Q: Which surface of the target does the binder cover?

A: It covers a largely greasy patch made by neighbouring helices, with charged residues at its edges and a loop along one side. The target is the ELMO armadillo-like helical domain-containing protein from Euteleostomi, and the sequence used may be one domain of it. The binder is a 71-residue minibinder built from three helices. Every structure here is computed, and every gain or loss in binding is a model's forecast, not a laboratory observation.

Target sequence: MHSVCFRHVCWDMLAFTLTAFLELMDHGIVSWDLISVSFIKQIAGYVNQPMVDVSILQRSLAILESMVLNSHSLYQRVAQETPVAQLIAHLQVSNQEIQTYAIALINALFLKTPEDRRQEMASTLAQKHLRGIILNHIIRGNRPVKAEMAHQLYVLQVLTFNLLEERMMTKMDPNDQASD

Starting binder sequence: DDAAAAARFLQALMEIFDRYFVYGEDDPDDDDELFEEFAEDLERLAEEFAGDERLRNLFDRIWERLFRLRQ

The two are predicted to dock like this:
């Protein structure tokens, strides 16, 4: 009968521990150089697994975002362990909180991508149909877009619009010969 | 100092994470015992850092959320 093999109990303990990490991060009580590769791989693993509880997925996405925003070396490892395709896959589900955190992590990765690789990142996102997926699963969804999602979509729009502007300036360069 | 206390607290929390979630196979028959051990480890952590107001307040918030999920 009960509780000896409850997935719910195990998820609750994990959710509490991930929440503790998030509280440390939110209050600036993190020595980022102590974060191990094993920890990053485990957190990214929760994001990459198809059967992870929503509360674990949500917290894992938030932890990865915080790492990306606060440490260049952690950004590099998170980028290796968290394929953009998987983050985009999370947008295709009907959970706006997960969609919001997935976009927030995409935005953080984009922001931290070195300038000379941002066009490649943008091309990868376009190749994975990010804008079409957002349109179909978030904008045209049956639920109103909440304030935090609207913020993340605005950030994404700014990041991608800046790259479009750079492309337009390149095409306007009178010395740029279309030598293709 | 405050930086050393934060580093030790983070390290202890990562040790708890590794003990319960990264390494080892959970025995399904031990869920209540496992939760009791987890709670004891958190209480020891709270006692170790009780003198740091910042960390104590953080732990109290986490602990309150733990009880809320169990109730």

Q: How does the starting binder sit on that surface?

A: Helix 1 supplies most of the greasy contact. Binder Phe9, Leu10, Leu13, Met14 and Phe17 lie against target residues that include Phe21, Leu24, Leu34 and Phe39. Helix 2 places Leu34, Phe35 and Phe38 on target Met13. Helix 3 adds charge: binder Arg61 and Arg65 form salt bridges with target Glu23, and binder Arg70 forms one with target Asp12. This design is the first incumbent, and each round tests mutations against whichever design holds that place.

Q: What happens with alanine in place of Leu10 on helix 1 and alanine in place of Leu66 on helix 3?

A: The pair scores far below the incumbent, which stays. In the incumbent, binder Leu10 touches target Phe21, Val30, Ser31 and Leu34, while binder Leu66 touches target Phe16. The model finds no dependable placement for the variant, so its new contacts can't be read. Alanine is much smaller than leucine, and lost greasy contact is a likely reason, though the round can't divide the blame between the two sites.

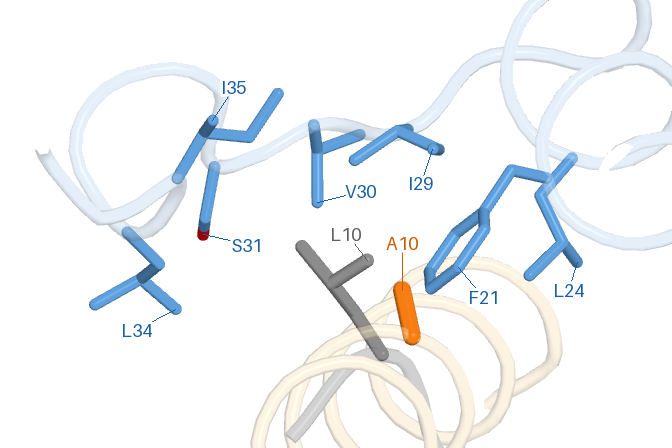
Alanine in place of binder Leu10, with the old side chain gray, the new one orange and target residues including Phe21, Val30, Ser31 and Leu34 blue. Each close-up shows one of several predicted models, with close polar atoms joined by dashes; a bond that most other predictions lack is treated as absent in the text.

Q: What about arginine in place of Leu13 on helix 1, together with asparagine in place of Asp26 in the loop after it?

A: This double mutant scores below the incumbent and is dropped. Binder Leu13 rests on target Ala20 and Phe21; binder Asp26 has no steady target contact. The variant's predicted pose is too uncertain to show what replaces them. A charged arginine probably suits that greasy spot poorly, but the loop mutation came along with it, so the cause isn't isolated.

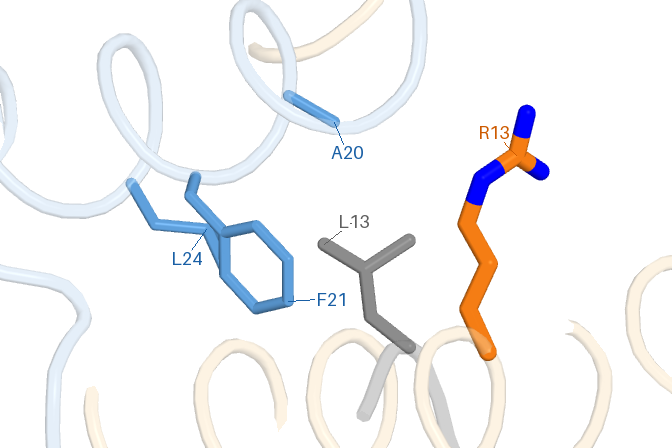
Arginine in place of binder Leu13, laid onto the earlier design's pose, near target Ala20, Phe21 and Leu24.

Q: Can valine replace Ala6 near the start of helix 1 while phenylalanine replaces Asp30 in the loop before helix 2?

A: The combination scores far below the incumbent, so neither mutation is kept. Binder Ala6 only grazes target Ile29, and binder Asp30 holds no steady contact. With little contact to lose and no reliable pose for the variant, the contacts don't explain the size of the drop, nor which mutation matters more.

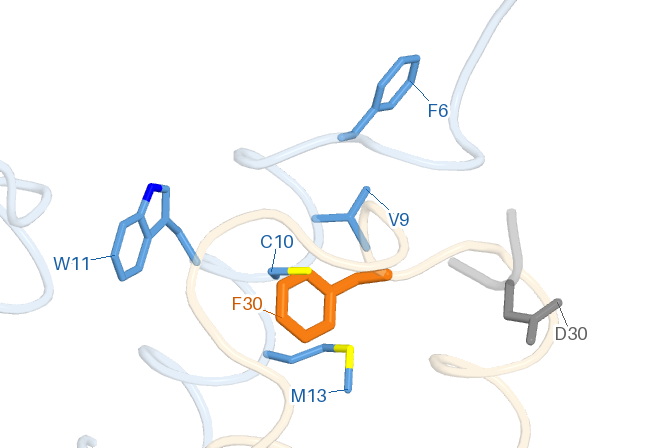
Phenylalanine in place of binder Asp30, laid onto the earlier design's pose, near target Phe6, Val9, Cys10, Trp11 and Met13.

Q: What if the greasy character stays, with phenylalanine in place of Leu13 on helix 1 and isoleucine in place of Leu66 on helix 3?

A: Below the incumbent again, and the incumbent stands. Binder Leu13 starts out against target Ala20 and Phe21, and binder Leu66 against target Phe16. The model offers no trustworthy pose for the new pair. Both replacements are greasy, so loss of greasiness can't be the reason; side-chain size or shape may be, at either site or both.

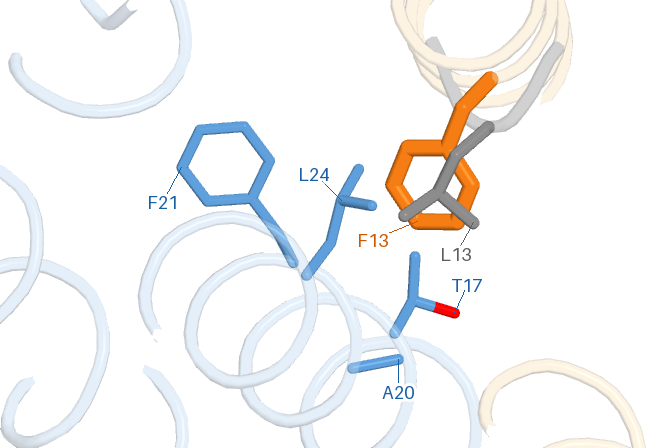
Phenylalanine in place of binder Leu13, near target Thr17, Ala20, Phe21 and Leu24.

Q: What does glutamate in place of Met14, on helix 1, do by itself?

A: It scores below the incumbent and is not carried forward. Met14 lies against target Phe21, Ile35 and Phe39, whereas the glutamate makes only light contact with Ile35, Ser36 and Phe39. Nearby, binder Phe17 loses target Phe21 and Ile43 but gains Tyr46. A likely reason is that the charged side chain, in this version of the binder, gives up greasy contact without securing a firm polar one.

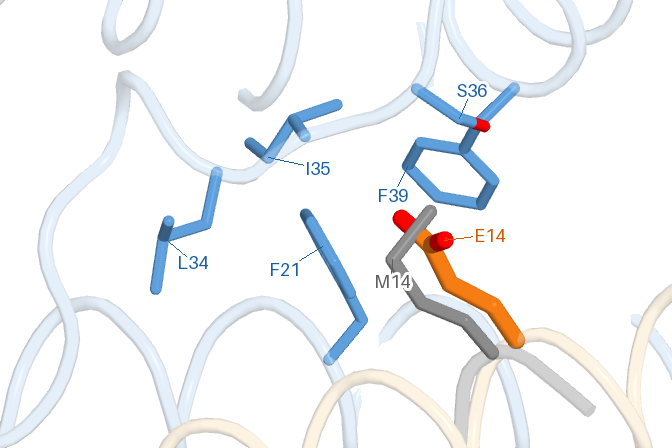
Glutamate in place of binder Met14, near target Phe21, Leu34, Ile35, Ser36 and Phe39.

Q: How does tyrosine fare in place of Leu10 on helix 1?

A: This mutation scores below the incumbent, so leucine remains. Leu10 sits among target Phe21, Val30, Ser31 and Leu34. Tyrosine is larger and carries a polar hydroxyl, either of which may fit poorly there. That is only an inference, because the model can't place this variant with confidence and shows no reliable new contacts.

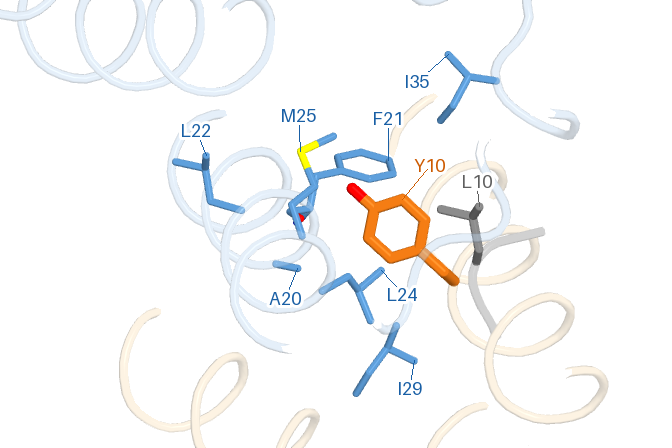
Tyrosine in place of binder Leu10, laid onto the earlier design's pose, near target Phe21, Leu24, Met25, Ile29 and Ile35.

Q: Near the end of helix 3, can methionine take the place of Arg70?

A: It scores below the incumbent, and the arginine is retained. Binder Arg70 forms a salt bridge with target Asp12. Methionine has no charge and can't make that bridge, which probably contributes to the lower predicted binding. The variant's own pose is too uncertain to tell whether it finds other contacts.

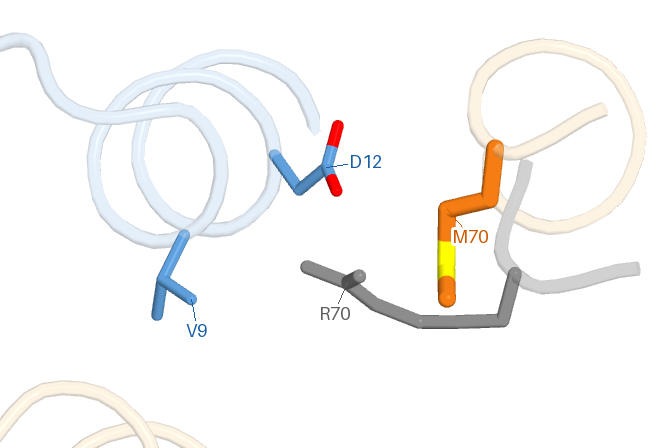
Methionine in place of binder Arg70, near target Val9 and Asp12.

Q: And isoleucine in place of the same Arg70?

A: This one lands far below the incumbent, which is unchanged. The same salt bridge to target Asp12 is at stake, and isoleucine can't form it either. Losing the charge pair is again a reasonable explanation, but without a dependable pose the contacts don't show why the fall is larger than with methionine.

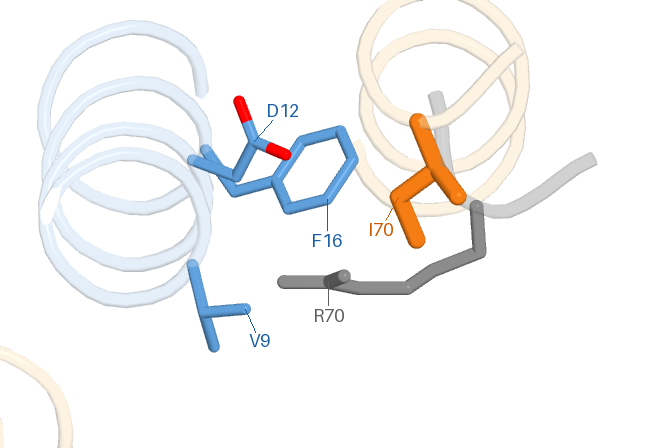
Isoleucine in place of binder Arg70, laid onto the earlier design's pose, near target Val9, Asp12 and Phe16.

Q: Does leucine do any better in place of Arg70?

A: Leucine also scores far below the incumbent, so Arg70 stays. The positive charge facing target Asp12 is gone once more, and no reliable replacement contact can be read. Across all three uncharged residues tried here, the predictions are consistent with a useful role for the arginine's charge.

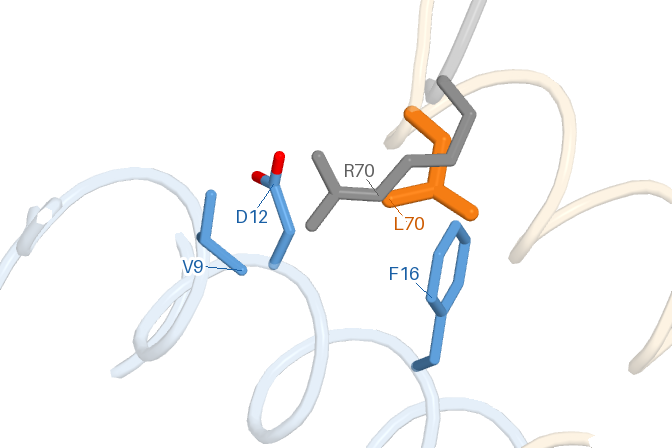
Leucine in place of binder Arg70, laid onto the earlier design's pose, near target Val9, Asp12 and Phe16.

Q: What does proline do in place of Gly24, in the loop between helices 1 and 2?

A: It scores far above the incumbent and becomes the new one, so later rounds all carry Pro24. Neither glycine nor proline touches the target steadily. The changes appear elsewhere: binder Asp29 gains a backbone hydrogen bond to target Arg7, binder Asp31 gains a salt bridge with that arginine, and binder Phe17 reaches Tyr46, while Leu10 loses Val30. Proline is more rigid than glycine, so it may help hold the loop in a favourable shape.

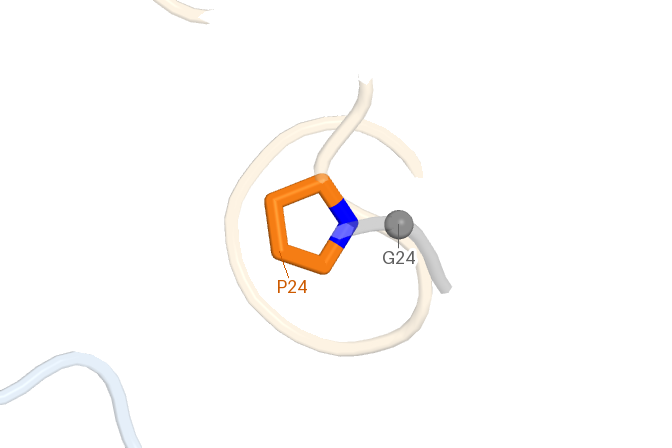
Proline in place of binder Gly24, with no target residue close enough to be drawn.

Q: With Pro24 in place, what follows from asparagine in place of Ala7 on helix 1 and valine in place of Phe38 on helix 2?

A: The pair scores far below the incumbent and is set aside. Asn7 does gain something: its side chain hydrogen-bonds to the backbone of target Ser31 and rests on Ser31 and Leu34, where alanine made only slight contact. Val38 keeps target Met13 but loses Phe16. Binder Tyr20 also loses Met13, and Asp29 loses its bond to Arg7. Valine's smaller size may cost more than the asparagine brings, though the two effects aren't separated.

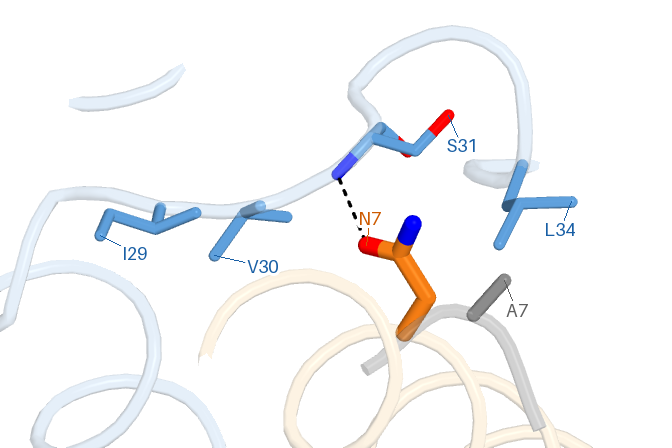
Asparagine in place of binder Ala7, near target Ile29, Val30, Ser31 and Leu34.

Q: Can isoleucine stand in for Phe9, early in helix 1?

A: Far below the incumbent, so the phenylalanine stays. Isoleucine still touches target Leu24, just as Phe9 does, but it is smaller and not aromatic, which may weaken that contact. Binder Leu10 also loses Ser31, and the backbone hydrogen bonds from binder Pro28 and Asp29 to target Arg7 disappear. Why a change at residue 9 accompanies losses so far along the chain isn't clear from the contacts.

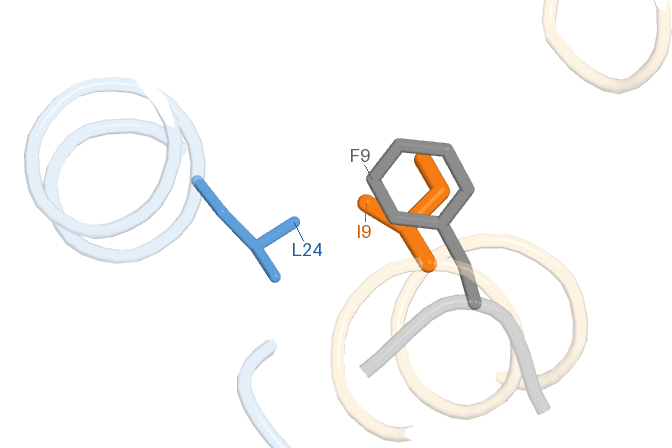
Isoleucine in place of binder Phe9, near target Leu24.

Q: What if methionine replaces Phe9 and isoleucine replaces Phe17, both on helix 1?

A: These mutations together score far below the incumbent and are not kept. Met9 holds on to target Leu24. Ile17 keeps Leu14, Thr17 and Phe39 but gives up Phe21, Gln42, Ile43 and Tyr46. The whole pose shifts: binder Leu10 gains Met25 and Val30, while Met14 loses Phe21 and Tyr20 loses Met13. Isoleucine's smaller side chain probably explains part of the lost contact at 17, but the score belongs to the pair.

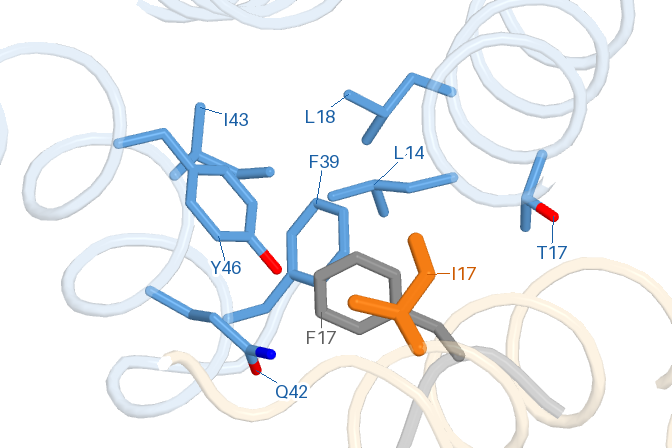
Isoleucine in place of binder Phe17, near target Leu14, Thr17, Phe39, Gln42, Ile43 and Tyr46.

Q: What does proline do in place of Leu13, in the middle of helix 1?

A: It scores far below the incumbent, and Leu13 is kept. The leucine's contacts are target Ala20 and Phe21, and no confident arrangement emerges for the variant. Proline tends to disrupt a helix when placed inside one, so damage to helix 1 is the likeliest reason.

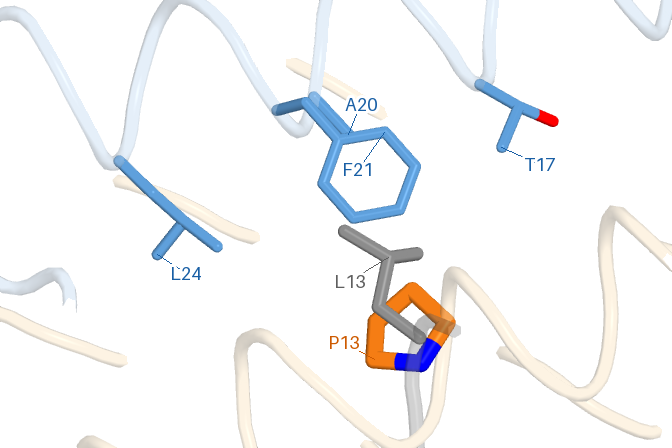
Proline in place of binder Leu13, laid onto the earlier design's pose, near target Thr17, Ala20, Phe21 and Leu24.

Q: How do isoleucine in place of Leu10 on helix 1 and valine in place of Ile62 on helix 3 perform together?

A: They score far below the incumbent, which holds. Ile10 keeps target Phe21 and gains Leu24, Met25 and Val30, but loses Ser31, Leu34 and Ile35. Val62 keeps Phe16 and Ala20, swapping Glu23 for Thr19. Elsewhere, binder Met14 and Phe17 both lose Phe21. Both residues remain greasy, so a change of shape or size may be what unsettles the packing; the round doesn't say at which site.

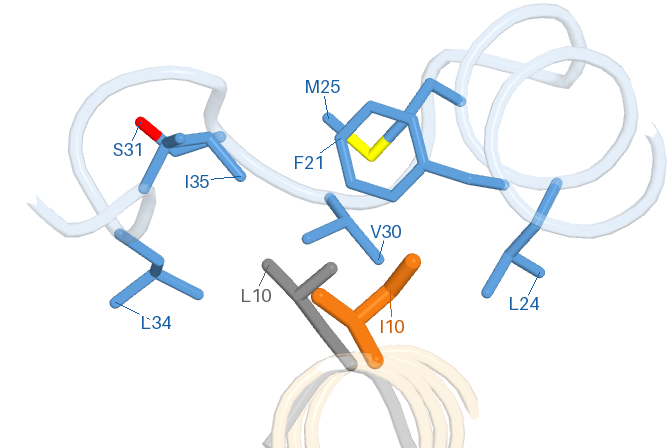
Isoleucine in place of binder Leu10, near target Phe21, Leu24, Met25, Val30, Ser31, Leu34 and Ile35.

Q: What about glutamate in place of Met14 on helix 1, now joined by methionine in place of Ile62 on helix 3?

A: The pair scores above the incumbent and replaces it, so Glu14 and Met62 join Pro24. Glu14 touches target Phe21 and Ile35 and hydrogen-bonds to Ser36, having given up Phe39. Met62 keeps Phe16 and Ala20, gaining Thr19 and losing Glu23. Binder Leu10 picks up Met25 and Val30 but drops Ser31. The polar bond to Ser36 may help offset the lost greasy contact. Glutamate scored lower when tried alone, but that was before Pro24, so the gain can't be assigned to Met62 either.

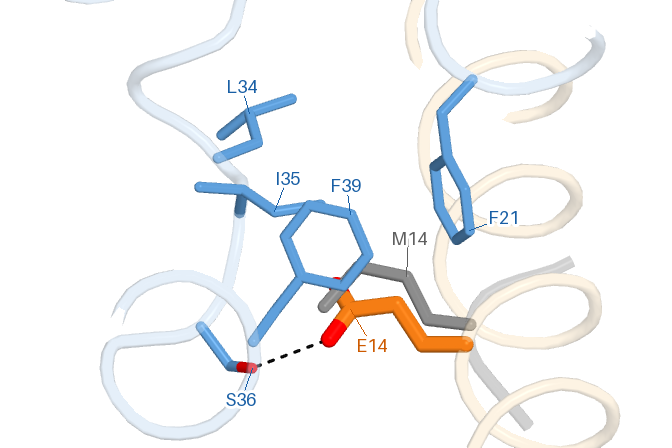
Glutamate in place of binder Met14, near target Phe21, Leu34, Ile35, Ser36 and Phe39.

Q: What happens with glutamate in place of Asn57 on helix 3?

A: This mutation scores far below the incumbent and is rejected. Neither asparagine nor glutamate has a steady target contact, and no other contact change stands out. Glutamate does add a negative charge, but the contacts give no explanation for so large a drop.

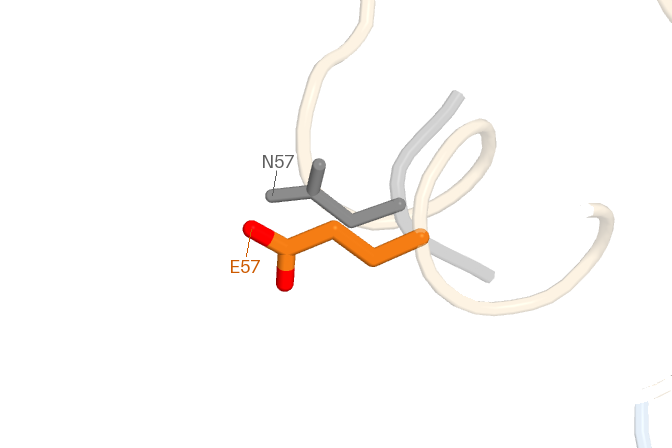
Glutamate in place of binder Asn57, with the old binder laid onto the new pose and no target residue close enough to be drawn.

Q: Which design comes out best overall?

A: It is the one carrying proline at 24, glutamate at 14 and methionine at 62, and its predicted binding is far above that of the start.

Final binder sequence: DDAAAAARFLQALEEIFDRYFVYPEDDPDDDDELFEEFAEDLERLAEEFAGDERLRNLFDRMWERLFRLRQ

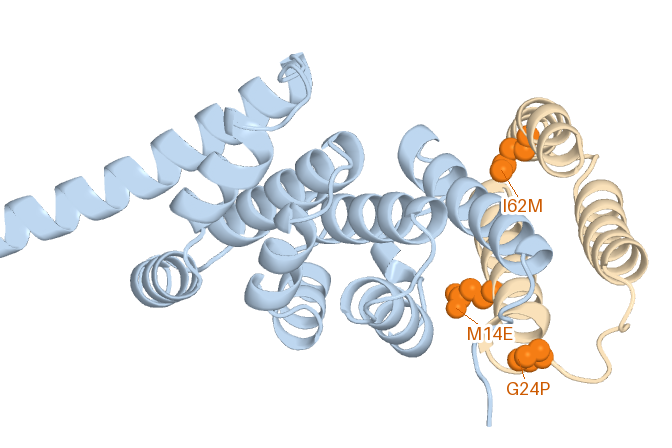
The whole final complex, with the target pale blue, the binder pale orange and the side chains that differ from the start shown as orange spheres.

Q: What does this target want from a binder?

A: The predictions favor a greasy helix 1 laid across the target's greasy patch. Position 10 favors leucine: tyrosine scores lower alone, and alanine and isoleucine score lower in pairs. Position 13 also favors leucine, with proline the clearest thing to avoid; arginine and phenylalanine fell only in company. Phenylalanine looks valuable at 9, where isoleucine alone costs a great deal, and probably at 17 and 38, where smaller residues were tried only alongside other mutations.

Charge is best matched to its partner. Arginine at 70, facing target Asp12, outscores all three uncharged replacements. In the final model, binder Arg61 pairs with target Glu23 and binder Asp31 with target Arg7, though neither position was tested directly. Glutamate at 14 depends on its setting: it scores lower alone in the starting design and higher alongside Met62 once Pro24 is present, where it bonds to target Ser36.

Residues away from the interface matter too. Proline at 24 brings a large predicted gain without touching the target, and glutamate at 57 brings a large predicted loss without touching it either. What the predictions favor, then, is large, well-fitted greasy side chains at the centre, opposite charges at the edges, a firm loop after helix 1, and caution even where a residue seems to do nothing.